Interviewer: What surface does the nanobody cover on this DUF4268 domain-containing protein from Gammaproteobacteria?

The target sequence is: MNEWIVINKPIDVEADIPLEEQAPIEVKQQYNEFYKNKFVAWRNDQLNLFGCIKNNRSISAKCSEAIILELYEMEPAKGTGYVGLAVKSDIGKTVVIIAHTRHSEKSLTWLKEIQPILAKTFKLQENYEYYGKDA

The starting nanobody is: QVQLVESGGGLVQAGGSLRLSCAASGYTSSIYYMGWFRQAPGKEREGVAAMNLKNGRPLYADSVKGRFTISRDKGKNTVYLQMDSLKPEDTATYYCAALDVSSGSYDYNHWGQGTQVTVSS

Folding the sequences together gives this model.
């Protein structure tokens, strides 16, 4: 494991980490009882993979497919809006979703705080896209 | 509803050029990206080029940088893919795609029917 970072920022539980429990065996073995309820970002260059894990929920992506860590935002208006954090390819195709949730000050603030930590862990460029108001 | 219609595919010799067009119609005000993907038989669909329609910035896959150019008509939701120095490896069905952000989407969610590009040696 090249990187194994516990995200020590308070988590607003509104942020939704996609549900898949397909973490590599090496990650599952390292994510023991000590890490219960902790959000961990990891990178393994030998496996050409990086990802996140919290309890039974995990995501992973190939290092070779991932270029950008994008924070995106649709402001509330008539609709509720949304905010999210996605790993994207060089043409803006979503590789994996780290979080996608209804827009709130707490969720947006938390994603802004964790984005640089995750970008450093994953060796990705940070990006921000403002999609406008949710009409 | 958004509809995407591709045109400009065909048969060309290696080293030649083709220009693809994609016209978006319907309610297009929330389209954030438009671009091109391709799929050869037996292969996964892969991204080729895209344009951020808010600021006009082009994006390219490494495999086509310097050979392909994406552009658009100002004031219209039509994008073009100029394909120069074509290789047999560029043979694929080319799909136009768009990211429409109006419905909470975060990935390309509109797709054209595809146009065939065949590059002969």

Designer: It covers a target loop from Asp90 to Thr94, strand residues including Met74, Tyr82, Ile97 and His100, and a stretch from Glu129 to Tyr131. Numbering runs sequentially along each chain, without an antibody scheme. All structures and binding effects here come from prediction, not laboratory measurement.

Interviewer: What does L99R/Y108R do in CDR3?

Designer: It is expected to hurt badly, and the model cannot place the binder confidently. Binder Leu99 only grazes target Tyr131, while binder Tyr108 rests against target Lys93 and hydrogen-bonds to the Ile91 backbone. Arginine beside that lysine could be repelled, but neither replacement is isolated.

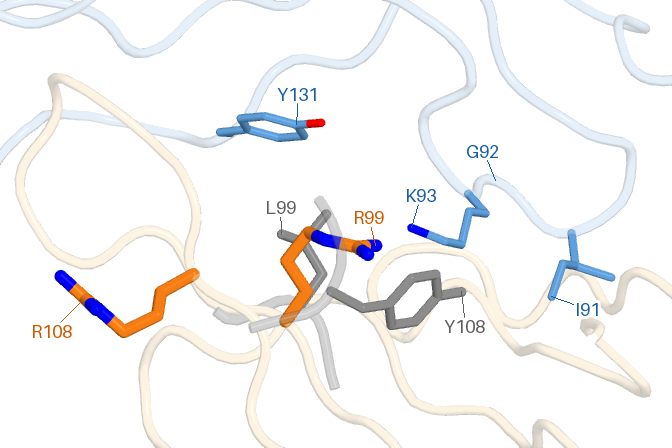
L99R/Y108R is overlaid on the starting pose near target Ile91, Lys93 and Tyr131, with old side chains gray, new ones orange and target residues blue. The close-ups each come from a single predicted structure, whose polar contacts are dashed; only those that persist from model to model count as bonds in the text.

Interviewer: And Y32R/S102D?

Designer: This candidate underperforms heavily in silico, with no reliable pose. In CDR1, Tyr32 hydrogen-bonds to target Glu129 and packs against it and Tyr131. In CDR3, Ser102 brushes target Met74 and Asp134. Losing the ring or bringing two acids together could be responsible.

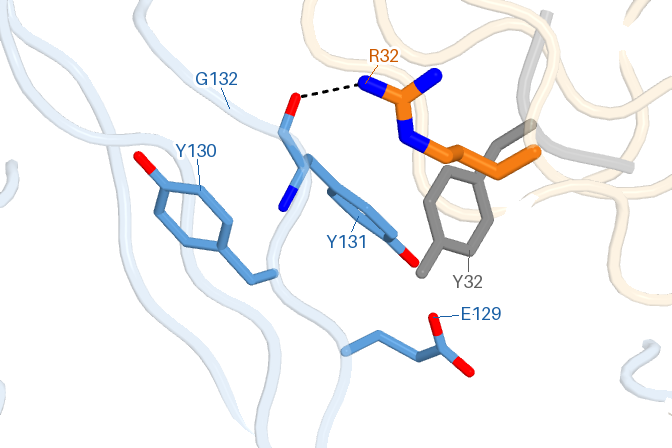
Y32R is shown near target Glu129 and Tyr131.

Interviewer: What about Y32W/Y108W?

Designer: A large loss is predicted, and the placement is uncertain. Tryptophan keeps both binder positions aromatic, but adds bulk and removes the hydroxyls. Either site might object.

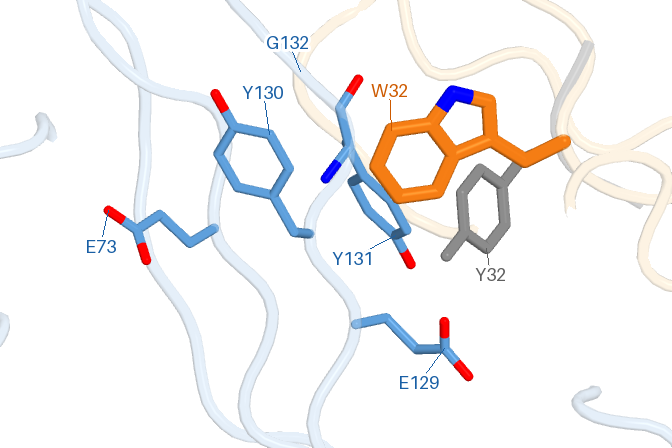
Y32W is overlaid on the starting pose near target Glu129 and Tyr131.

Interviewer: How does D107R fare in CDR3?

Designer: It is expected to hurt, and leaves no trustworthy pose. Binder Asp107 forms a salt bridge with target Lys93, packs against Thr94 and hydrogen-bonds to its backbone. Arginine would turn that attraction into repulsion.

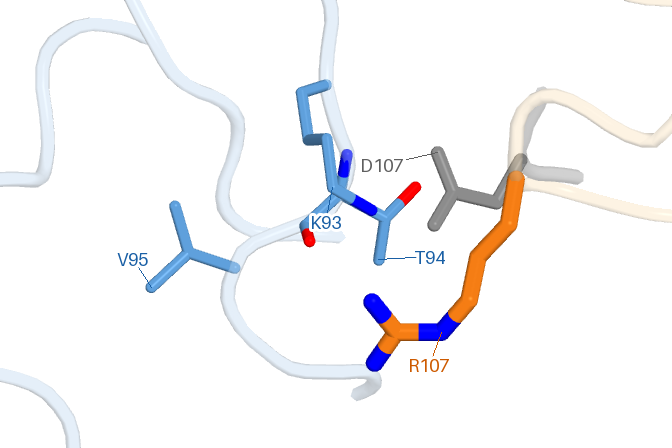
D107R is overlaid on the starting pose beside target Lys93 and Thr94.

Interviewer: What happens with Y33H/K54I?

Designer: It underperforms by a wide margin in silico, without a dependable pose. Tyr33 in CDR1 hydrogen-bonds to target Glu129, and Lys54 in CDR2 to the target's Tyr130 backbone. Histidine is shorter and isoleucine's side chain cannot hydrogen-bond, so both links may go.

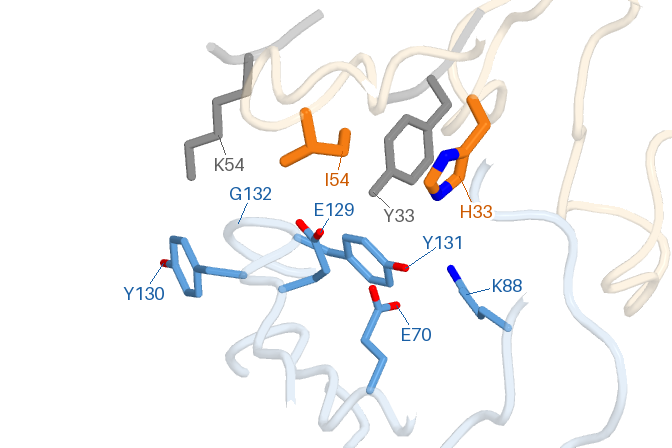
Y33H/K54I is shown near target Glu129 and Tyr130.

Interviewer: And D107N?

Designer: It is expected to hurt severely, with the binding arrangement unresolved. Asparagine nearly matches aspartate's shape, which suggests that the negative charge near target Lys93 matters.

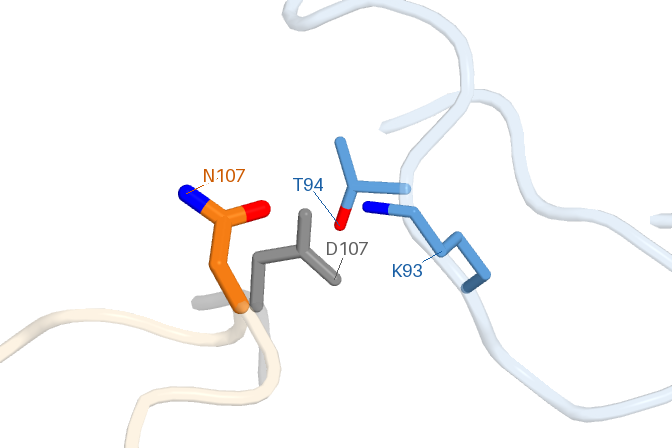
D107N is overlaid on the starting pose beside target Lys93 and Thr94.

Interviewer: What about D107S?

Designer: It also underperforms sharply in silico and has no credible pose. Serine is neutral and shorter, so it cannot form the salt bridge and may not reach the target's Thr94 backbone.

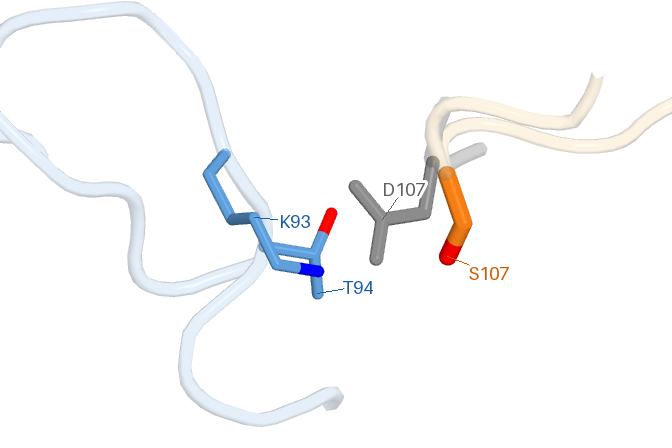
D107S is overlaid on the starting pose beside target Lys93 and Thr94.

Interviewer: And D107T?

Designer: Another large predicted loss, again without a settled pose. Threonine's extra methyl apparently cannot stand in for the carboxylate. Why the neutral replacements fare worse than arginine is unexplained.

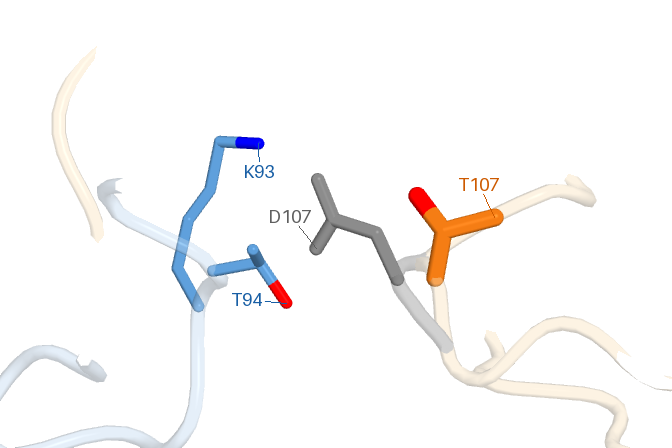
D107T is overlaid on the starting pose beside target Lys93 and Thr94.

Interviewer: What does S105M do in CDR3?

Designer: It is expected to hurt. The backbone of binder Ser105 hydrogen-bonds to target Tyr82, whereas methionine makes no lasting contact. The binder's Lys54 hydrogen bond and Asp107 salt bridge also disappear, suggesting that the larger side chain shifts the fit. The starting nanobody remains the working design.

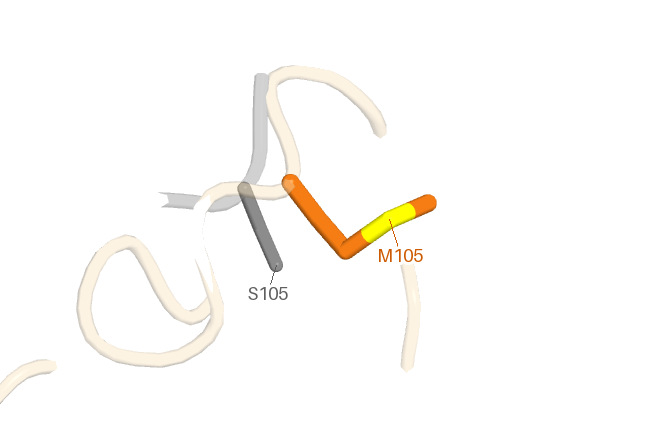
S105M is shown with no target residue close enough to draw.

Interviewer: How does Y33R/L99Y compare?

Designer: It outperforms the start in silico and becomes the working design. Binder Arg33 trades the hydrogen bond to target Glu129 for one to the Gly92 backbone, despite nearing the positive Lys88. Binder Tyr99 packs against target Tyr131, which leucine only grazed.

Elsewhere, binder Asp107 gains packing against target Lys93, binder Asp62 no longer sits near the like-charged target Asp90, and binder Tyr106 loses target Tyr72. Longer reach and a broad ring plausibly help, but the credit cannot be divided.

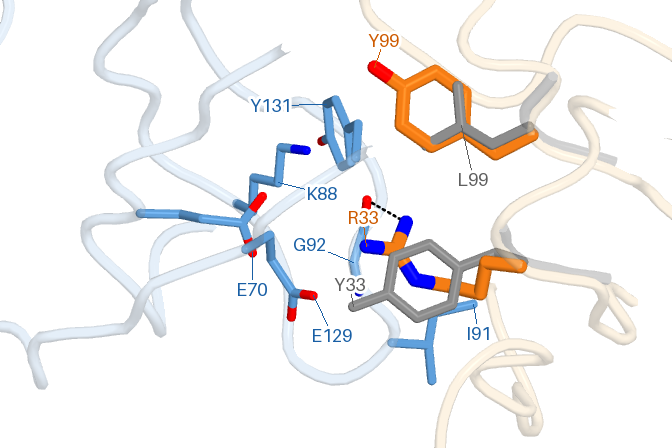
Y33R/L99Y is shown near target Lys88, Gly92, Glu129 and Tyr131.

Interviewer: From there, what does R33E do?

Designer: It is expected to hurt greatly, and no convincing pose emerges. Glutamate might seem suited to target Lys88, but it cannot donate a hydrogen bond to the Gly92 backbone, and target Glu70 and Glu129 may repel it.

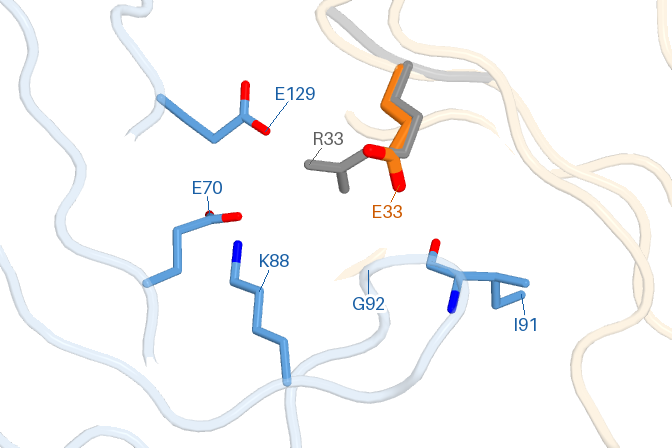
R33E is overlaid on the working design's pose near target Glu70, Lys88, Gly92 and Glu129.

Interviewer: And V101K in CDR3?

Designer: In silico it underperforms drastically, leaving the placement in doubt. Binder Val101 nestles against target Met74 and Tyr131 while its backbone hydrogen-bonds to Tyr82. A long, charged side chain probably fits that nonpolar spot poorly.

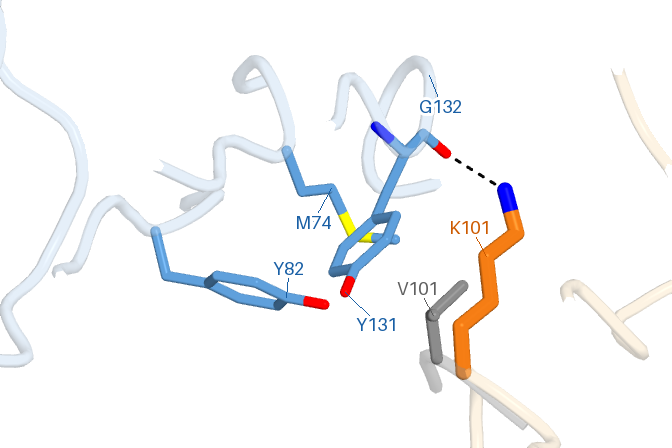
V101K is shown near target Met74, Tyr82 and Tyr131.

Interviewer: What about Y108V?

Designer: It is expected to hurt considerably, with no firm pose. Valine lacks the reach and hydroxyl that binder Tyr108 offers target Lys93 and the Ile91 backbone. This time the loss belongs to that position alone.

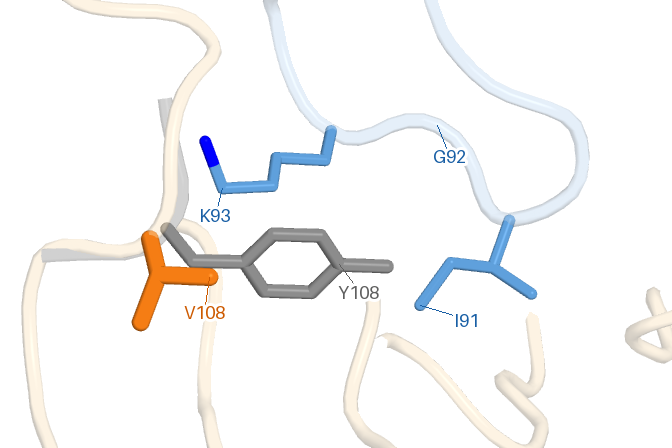
Y108V is overlaid on the working design's pose beside target Ile91 and Lys93.

Interviewer: How does R57T/D107S fare?

Designer: It falls far behind in silico and cannot be placed reliably. Arg57 in CDR2 has no persistent target contact, while binder Asp107 lies against target Lys93 and Thr94. D107S alone was already damaging, so it is the likelier cause.

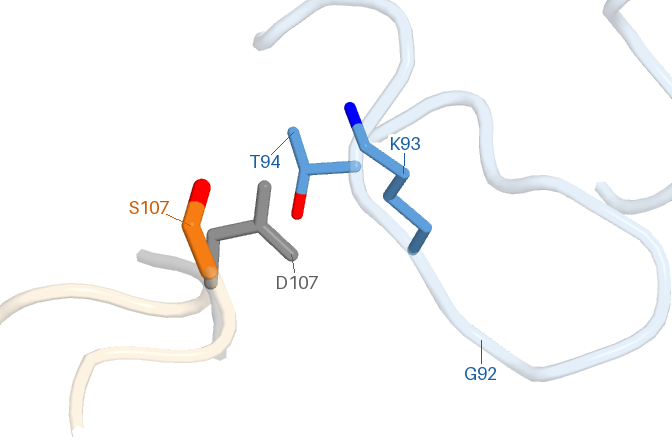
D107S is shown beside target Lys93 and Thr94.

Interviewer: And Y32L?

Designer: It performs about the same in silico, so the working design keeps Tyr32. Leucine loses the hydrogen bond to target Glu129 but still packs against Glu129 and Tyr131. Binder Tyr106 also gains packing with target Tyr82 and a hydrogen bond to His100. Packing may be enough at position 32.

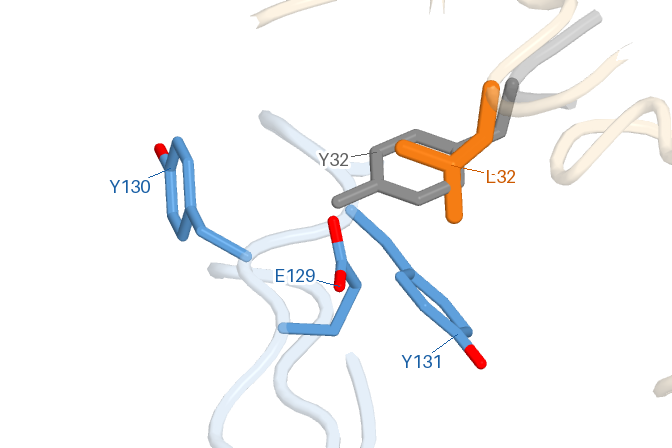
Y32L is shown near target Glu129 and Tyr131.

Interviewer: What does S102L do?

Designer: It is expected to help, and joins the working design. Binder Ser102 has no steady partner at this stage, whereas leucine packs against target Met74, a plausible hydrophobic gain. Binder Asp107 loses its packing on target Lys93. Binder Tyr106 gains the same contacts as with Y32L, where they accompanied no improvement.

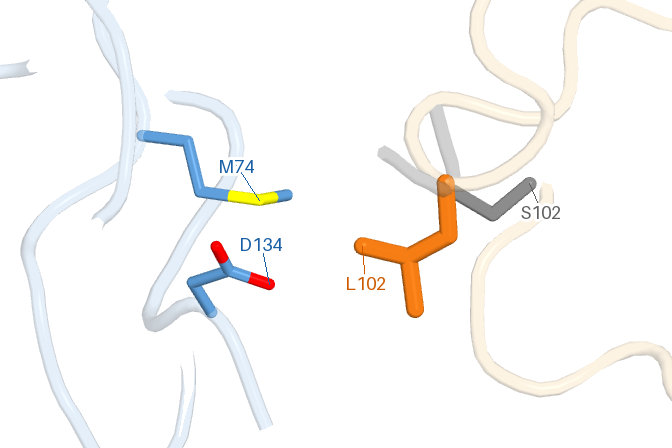
S102L is shown near target Met74 and Asp134.

Interviewer: And Y106K in CDR3?

Designer: It outperforms the working design in silico and is kept. Like tyrosine, binder Lys106 packs against target Ile97 and His100, presumably through its hydrocarbon stem, and its backbone hydrogen-bonds to Thr94. It gives up the packing with target Tyr82 and the hydrogen bond to His100, while binder Tyr108 gains packing against target Ile91. These contacts do not clearly explain the improvement.

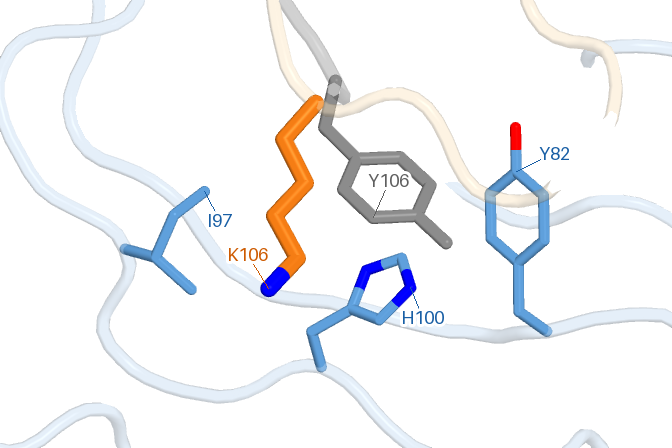
Y106K is shown near target Tyr82, Ile97 and His100.

Interviewer: Which design comes out best overall?

Designer: The one carrying Y33R/L99Y/S102L/Y106K. It far outperforms the start in silico, although its predicted interface is only moderately confident.

Its sequence is: QVQLVESGGGLVQAGGSLRLSCAASGYTSSIYRMGWFRQAPGKEREGVAAMNLKNGRPLYADSVKGRFTISRDKGKNTVYLQMDSLKPEDTATYYCAAYDVLSGSKDYNHWGQGTQVTVSS

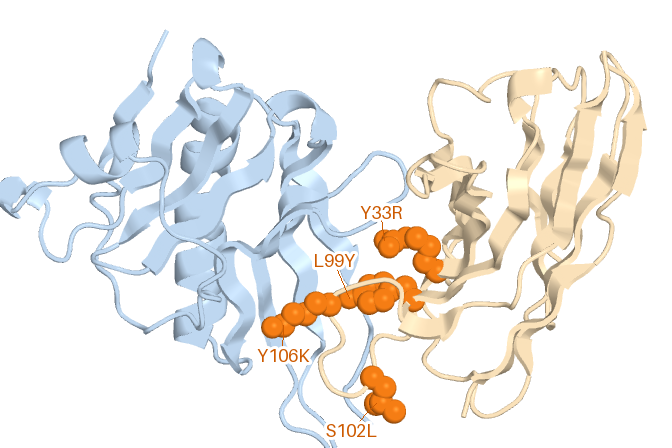
The final complex shows the target in pale blue, the binder in pale orange and the Y33R/L99Y/S102L/Y106K side chains as orange spheres.

Interviewer: What does this target want from a binder?

Designer: At the target's Ile91 to Thr94 loop, the predictions favor binder Asp107 for its charge and hydrogen bonding, and Tyr108 for its ring and hydroxyl. Binder framework residues Phe37 and Leu59 also pack there, though neither is varied.

Around target Met74 and Tyr131, they favor nonpolar packing from the binder: compact Val101, tyrosine or leucine at 32, and leucine at 102, although its Met74 contact does not persist in the final model. Binder Arg33 and Tyr99 are favored as a pair, reaching the target's Gly92 backbone and Tyr131. Against target Ile97 and His100, binder position 106 needs no ring, and lysine is preferred.

The replacements to avoid, by these predictions, are glutamate at 33, lysine at 101, methionine at 105, valine at 108, and neutral or positive substitutes for Asp107.